An arginine in one of the target's β-strands offers a binder several things at once: a positive charge, a long side chain to lie against, and backbone groups for strand pairing. The target was a maltose/galactoside acetyltransferase domain-containing protein from Parabacteroides, and the binder was a 64-residue minibinder. All structures and binding outcomes here were computed, and none was measured.

Target sequence: MKEINNYQRFLSGEYCNYLDAEVLEMIVKTQKCLSVLNDITTTEKERKEILSKMLGSIGIHSSIGYNFTCQCGKHIFIGEKTIINNNCTMMDENHIHIGDRVRLLAKKHKNTRPYIECKKGVNLIND

Starting binder: MTEKELEELQKVGDSALPEIQLDEPEVLMILLNELNGKHYIVQFRVYEEDGEVKAELLSVEEQN

A model of the two together, with the target as the first chain:
């Protein structure tokens, strides 16, 4: 049944073709949150409020740098004392779990934007 | 993954250390890195030893 597993490995287009109103509303809400999050006039207190609203969870003393983007937001779960560096992209169609005391860095390689793409779930957990 | 590829990832990890805020005894550094046309999630343990910040490679996982 290789064709069924192809769906699990390369799923990206079907989500966009069959959005219902609830999923579309979530994506639009997240885009609005991202716009505020990345505005240079937004205070750190406001950034923390937006992150708590937009993400699935974010622990105490954690932060996300500037120029952050994601697809859903609600599928991202971040522990405590974790720092997501600037310019990170998280395509969270499925769940992304980032643990405690993590320093996530996206290193740009030439013509590519570094990102985490989650089609099958990603767990980045400090023991 | 080859020994040469692991050496390259270690060099990338070492070059990233100045960007790490080490305000805990150790932290997990996660690099999103491309090597040889493949995308990797690379995890390092970052700690201080004898006044020097160091990165220990913990795992490498291909993202696609």
């Amino acid at each position: 049944m290789k064709e069924i597993n192809n769906y699990q490995r390369f799923l990206s287009g079907e989500y966009c073709n069959y959005l219902d109103a609830e999923v579309l509303e979530m994506i639009v809400k997240t885009q609005k949150c991202l716009s505020v999050l990345n505005d240079i006039t937004t205070t750190e207190k406001e950034r923390k409020e937006i992150l708590s609203k937009m993400l699935g969870s974010i622990g105490i003393h954690s932060s996300i740098g500037y120029n952050f983007t994601c697809q859903c937001g609600k599928h991202i779960f971040i522990g405590e004392k974790t720092i997501i560096n600037n310019n990170c992209t998280m395509m969270d169609e499925n769940h992304i779990h980032i643990g405690d005391r993590v320093r996530l860095l996206a290193k740009k390689h030439k013509n590519t934007r570094p990102y985490i793409e989650c089609k099958k779930g990603v767990n980045l957990i400090n023991d | 993954m080859t020994e040469k590829e692991l050496e390259e990832l270690q060099k990338v990890g070492d070059s990233a250390l100045p960007e790490i805020q080490l305000d805990e005894p150790e932290v997990l550094m996660i690099l999103l890195n491309e090597l040889n046309g493949k995308h990797y999630i690379v995890q390092f343990r970052v700690y201080e030893e004898d006044g020097e910040v160091k990165a220990e490679l913990l795992s490498v996982e291909e993202q696609n």

That arginine was R103, within a target stretch running from R101 to K107. The binder's first strand paired with this stretch through the backbones of L28, I30 and L32, while its acidic E19, D23 and E24 met the target's K107, R103 and K81, respectively. Each trial was compared with the working design, the best one up to that point.

The first trial was V27R/L31D/L32A, all in the binder's first strand. V27 had rested against target R103, L31 against L105, and L32 among L104, A106, Y115 and I116. The model rated the variant far less likely to bind and could not place it reliably. Charges at two nonpolar contacts and a truncated leucine were all plausible liabilities, but their effects could not be separated.

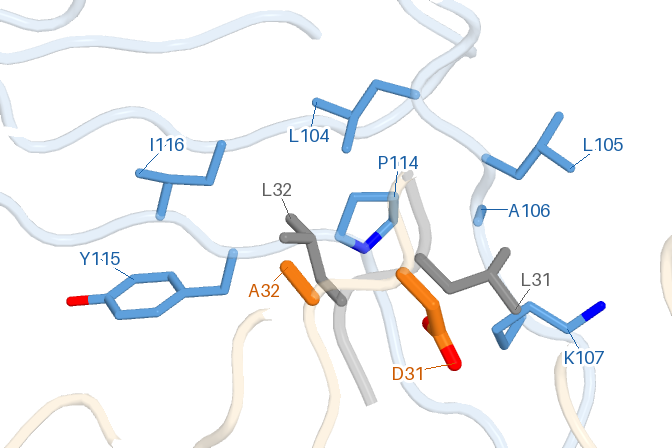
L32A and L31D near target L104, L105, Y115 and I116, with old side chains gray, new ones orange and target residues blue. Each close-up shows one of several predicted models, with close polar atoms joined by dashes; the discussion ignores those that don't recur across predictions.

Next, I30V shortened a residue of the same strand that touched target V102, L104 and L124. This design was more likely to bind, by the model, and became the working design. Valine kept the backbone hydrogen bonds to R103 and L105 and still reached L104 and L124, though not V102. Both side chains are β-branched and suit a strand, and the contacts did not explain the gain.

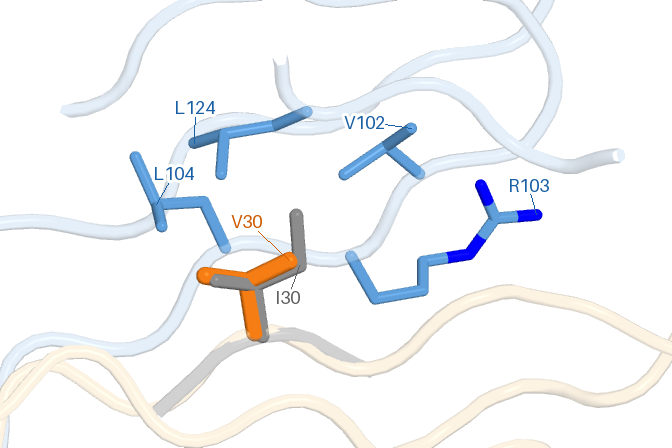
I30V with target V102, R103, L104 and L124.

Q63W altered a loop residue near the binder's C-terminus that hydrogen-bonded to the backbone of target Y115 and E117. Binding became far less likely in the model. Tryptophan kept the bond to E117 and lay against E117 and V122, but the bond to Y115 disappeared, as did binder E34's contact with H109. Added surface apparently could not substitute for glutamine's amide.

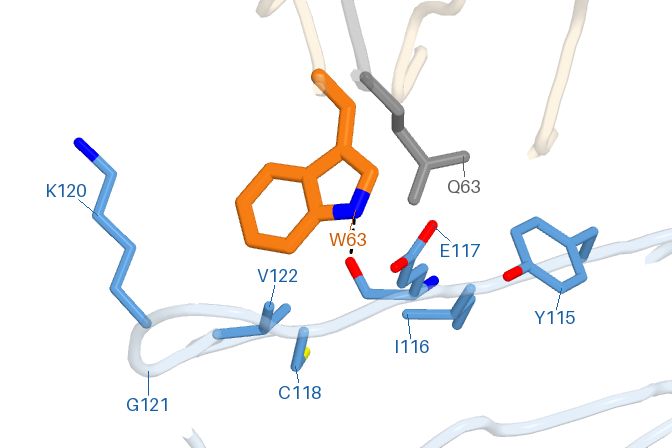
Q63W beside target Y115, E117 and V122.

In the binder's helix, E19K reversed the charge of the residue that formed a salt bridge with target K107. The model judged the result far less likely to bind. The lysine found no lasting partner, although binder Q21 regained a backbone hydrogen bond to R103. Losing the salt bridge probably mattered, and repulsion from K107 may have added to the cost.

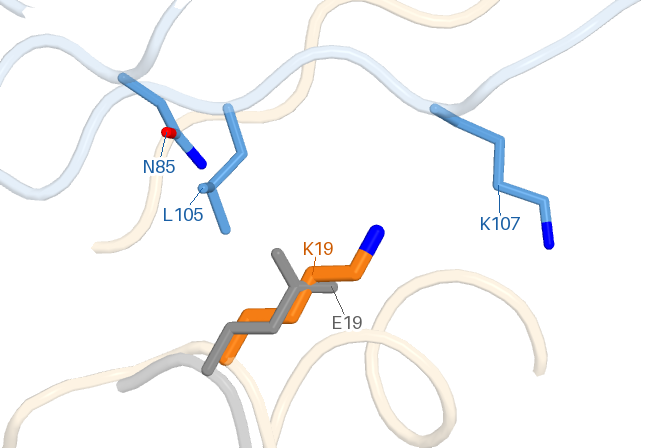
E19K near target N85, L105 and K107.

The following trial combined E24D/L28Q/V30A. Loop residue E24 had touched target K81 and R101, L28 had touched V102 and N126, and V30 had touched L104 and L124. By the model, this variant was much less likely to bind, and its position on the target was uncertain. Removing hydrophobic surface from the paired strand was a possible cause, though no replacement could be singled out.

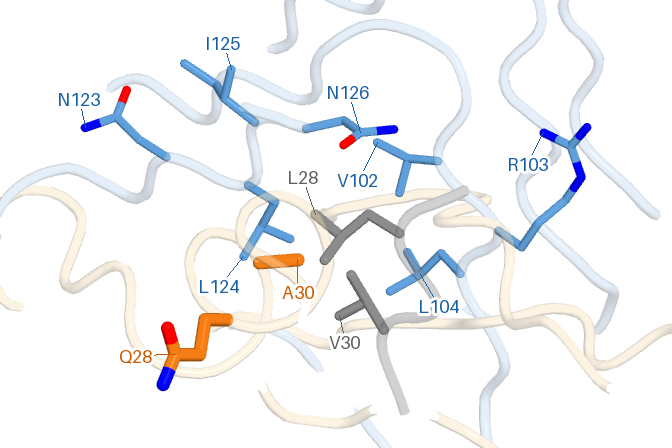
L28Q and V30A laid onto the earlier design's pose, near target V102, L104, L124 and N126.

Q63I put a branched hydrocarbon in place of the amide that bonded to target Y115 and E117. The predicted likelihood of binding fell sharply. Isoleucine only grazed Y115 and I116, presumably because its side chain had no way to hydrogen-bond to the backbone there.

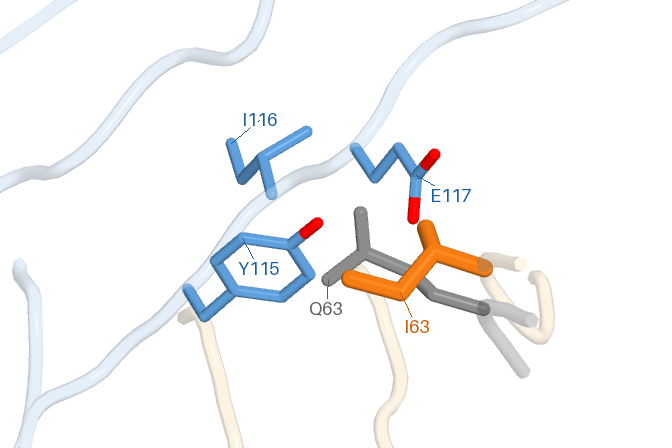
Q63I beside target Y115, I116 and E117.

With E19W, the helix residue paired with target K107 became a large aromatic. The model found binding far less likely and gave no dependable arrangement of the complex. Tryptophan can stack against lysine, but this result, like that of E19K, suggested that the position needed its negative charge.

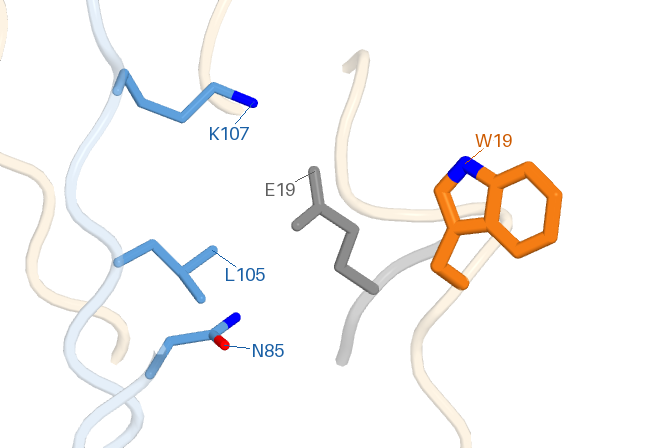
E19W laid onto the earlier design's pose, near target N85, L105 and K107.

A16V/L31I/Q63E spanned the binder's helix, first strand and terminal loop. A16 had brushed target L105, L31 had leaned on it, and Q63 had bonded to Y115 and E117. The combination was far less likely to bind, according to the model, which could not settle on a placement. Glutamate lacks glutamine's hydrogen-bond donor and would bring a negative charge near E117, but crowding around L105 could also have contributed.

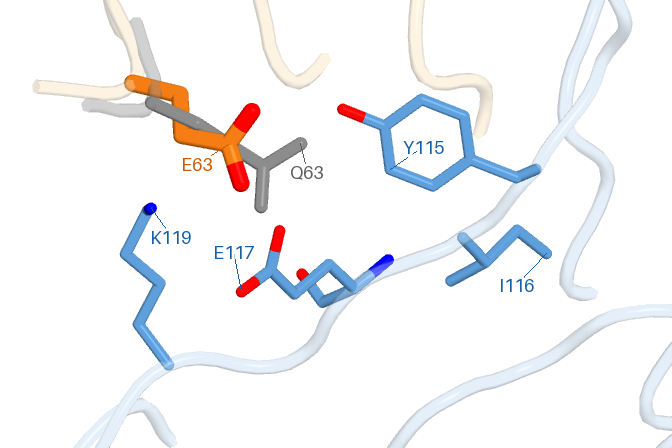
Q63E with target Y115, I116, E117 and K119.

L31Y enlarged the strand residue resting on target L105. The model considered this design less likely to bind. Tyrosine touched both L105 and K107, yet binder L32 lost its contact with A106, and E34 its contact with H109. The ring may have nudged the neighboring part of the strand out of position.

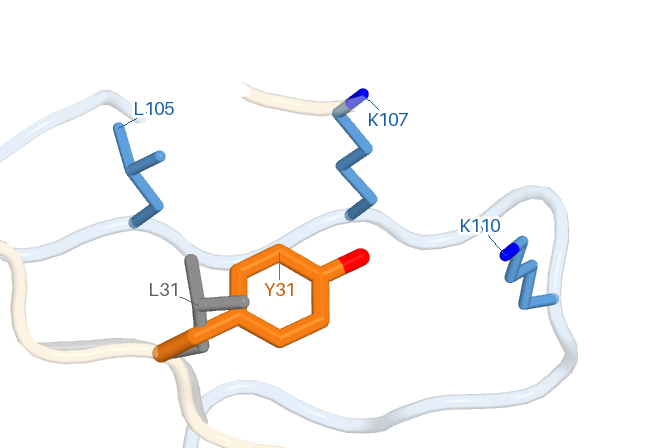
L31Y near target L105, K107 and K110.

Then came E19A/V27L/V30F. E19 had paired with target K107, V27 had lain against R101 and R103, and V30 against L104 and L124. The modelled chance of binding dropped steeply, and no trustworthy complex emerged. The missing charge fitted the earlier results at position 19, although the two bulkier strand residues might have shared the blame.

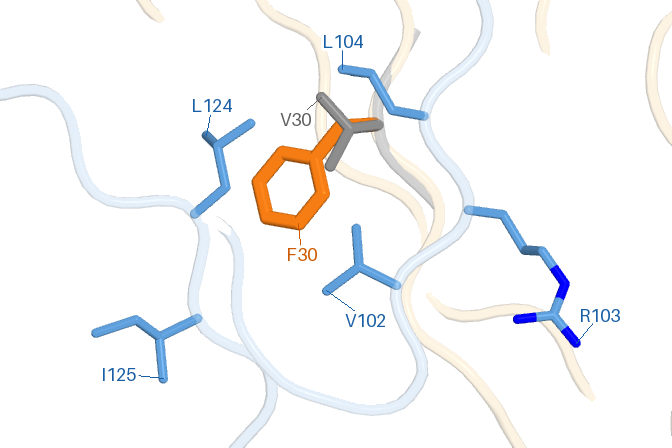
V30F among target V102, L104, L124 and I125.

Q63V placed a small nonpolar side chain where glutamine reached the backbone of target Y115 and E117. This variant was far less likely to bind in the model. Valine made no persistent contact, and binder E19's salt bridge with K107 vanished too. Losing the hydrogen bonds at one end seemed to loosen the wider interface.

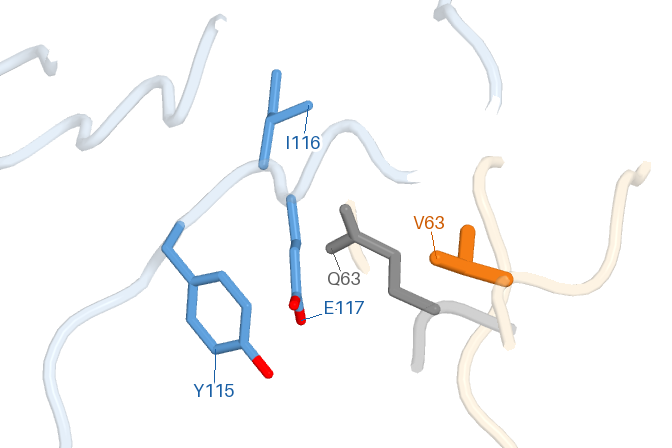
Q63V beside target Y115, I116 and E117.

N33Q lengthened a residue in the binder's first strand that only skimmed target K107. By the model, binding became more likely, and the replacement joined I30V in the working design. Glutamine's contact with K107 was just as faint, so the contacts offered no explanation. Its greater tendency to form strands, compared with asparagine, may have helped.

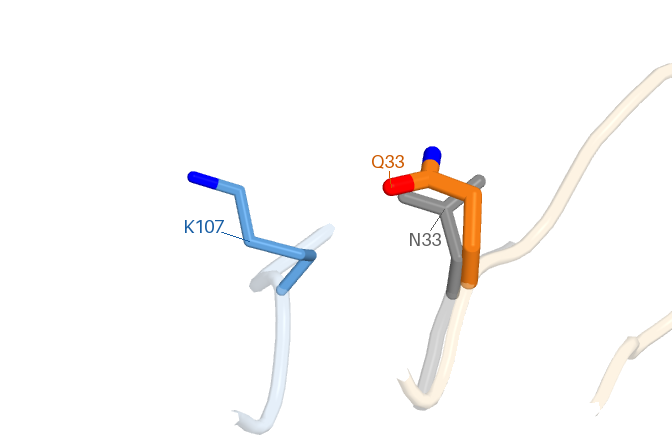
N33Q next to target K107.

A16S/Q21P/V30I changed the helix and the loop after it, and restored the original isoleucine in the strand. A16 had been in light contact with target L105 and Q21 with R103, while V30 touched L104 and L124. The model rated the set more likely to bind, and it became the working design, with Q33 retained.

S16 hydrogen-bonded to K107, P21 rested on I83 and made a backbone hydrogen bond to R103, and I30 reached V102 again. Binder H39 also gained a contact with P114, while M29 lost one with L105. Proline may have stiffened the loop, but the credit belonged to the set, and the trial did not show that isoleucine itself was better than valine.

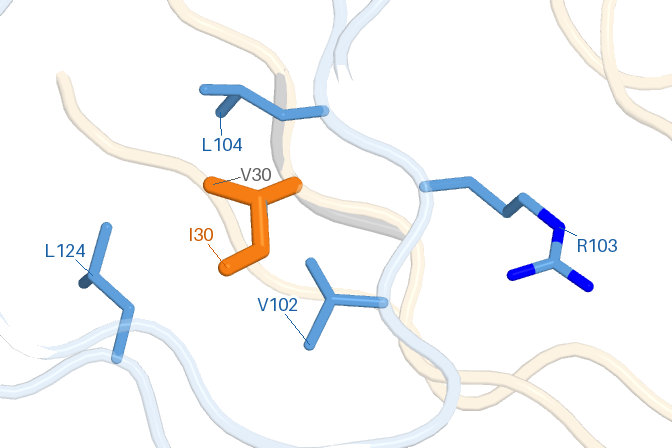
V30I with target V102, R103, L104 and L124.

E24D, now on its own, shortened the loop residue that formed a salt bridge with target K81 and lay along R101. Binding was less likely, by the model. Aspartate kept both interactions, while binder P21 gained contact with R103 and Q63 lost contact with I116. The shorter reach may have shifted the binder, but the contacts gave no clear cause.

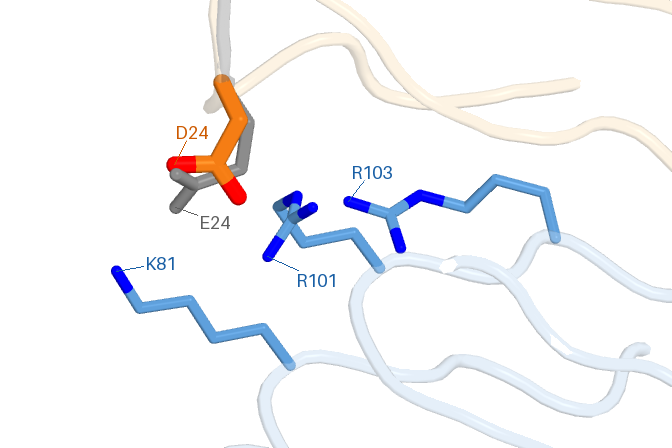
E24D near target K81, R101 and R103.

In L28I/L32Y/Q63E, L28 had touched target V102 and N126, L32 had nestled among L104, A106, P114, Y115 and I116, and Q63 had bonded to Y115 and E117. The model made this variant far less likely to bind and left its placement unresolved. Tyrosine may have been too large for the leucine's niche, though the altered branching at 28 and the lost amide at 63 were also candidates.

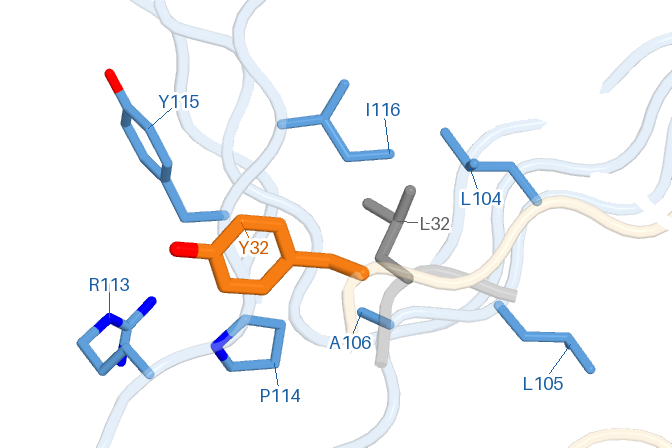
L32Y among target L104, A106, P114, Y115 and I116.

K54V changed a residue in the binder's third strand that had no sustained contact with the target. The variant was about as likely to bind as before, by the model, and was not kept. Valine also stayed clear of the target, which probably explained the indifference.

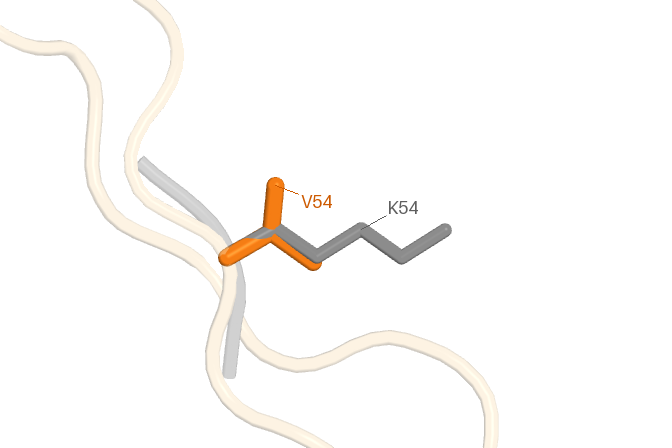
K54V, with no target residue close enough to be drawn.

The best design overall therefore carried A16S/Q21P/N33Q relative to the start, with position 30 back at isoleucine. The model placed it confidently and rated it far more likely to bind than the starting binder.

Final binder: MTEKELEELQKVGDSSLPEIPLDEPEVLMILLQELNGKHYIVQFRVYEEDGEVKAELLSVEEQN

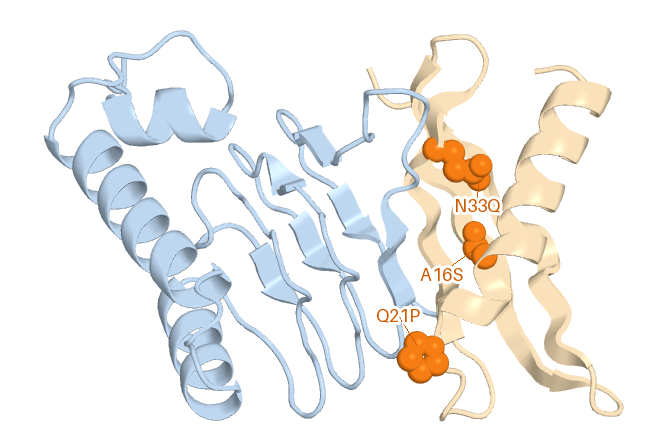
The whole final complex, with the target pale blue, the binder pale orange and side chains that differ from the start as orange spheres.

For this target, the predictions favored a binder strand paired with R101 through K107 and lined with aliphatic side chains: leucine at 28 and 32, and isoleucine or valine at 30, facing the surface formed by target V102, L104, I116 and L124. Binder position 31 did better with leucine than with tyrosine. The target's K107, R103 and K81 were met by binder E19, D23 and E24, with glutamate preferred to aspartate at 24. Position 63 favored glutamine, whose amide reached the target backbone at Y115 and E117. Around this core, the model preferred glutamine at 33, and serine at 16 with proline at 21 as part of a set.

The predictions argued against removing the acid at 19 or putting hydrophobic residues at 63. They also disfavored combinations that put charges on the paired strand's nonpolar positions or markedly changed their size, although those replacements were not tested singly.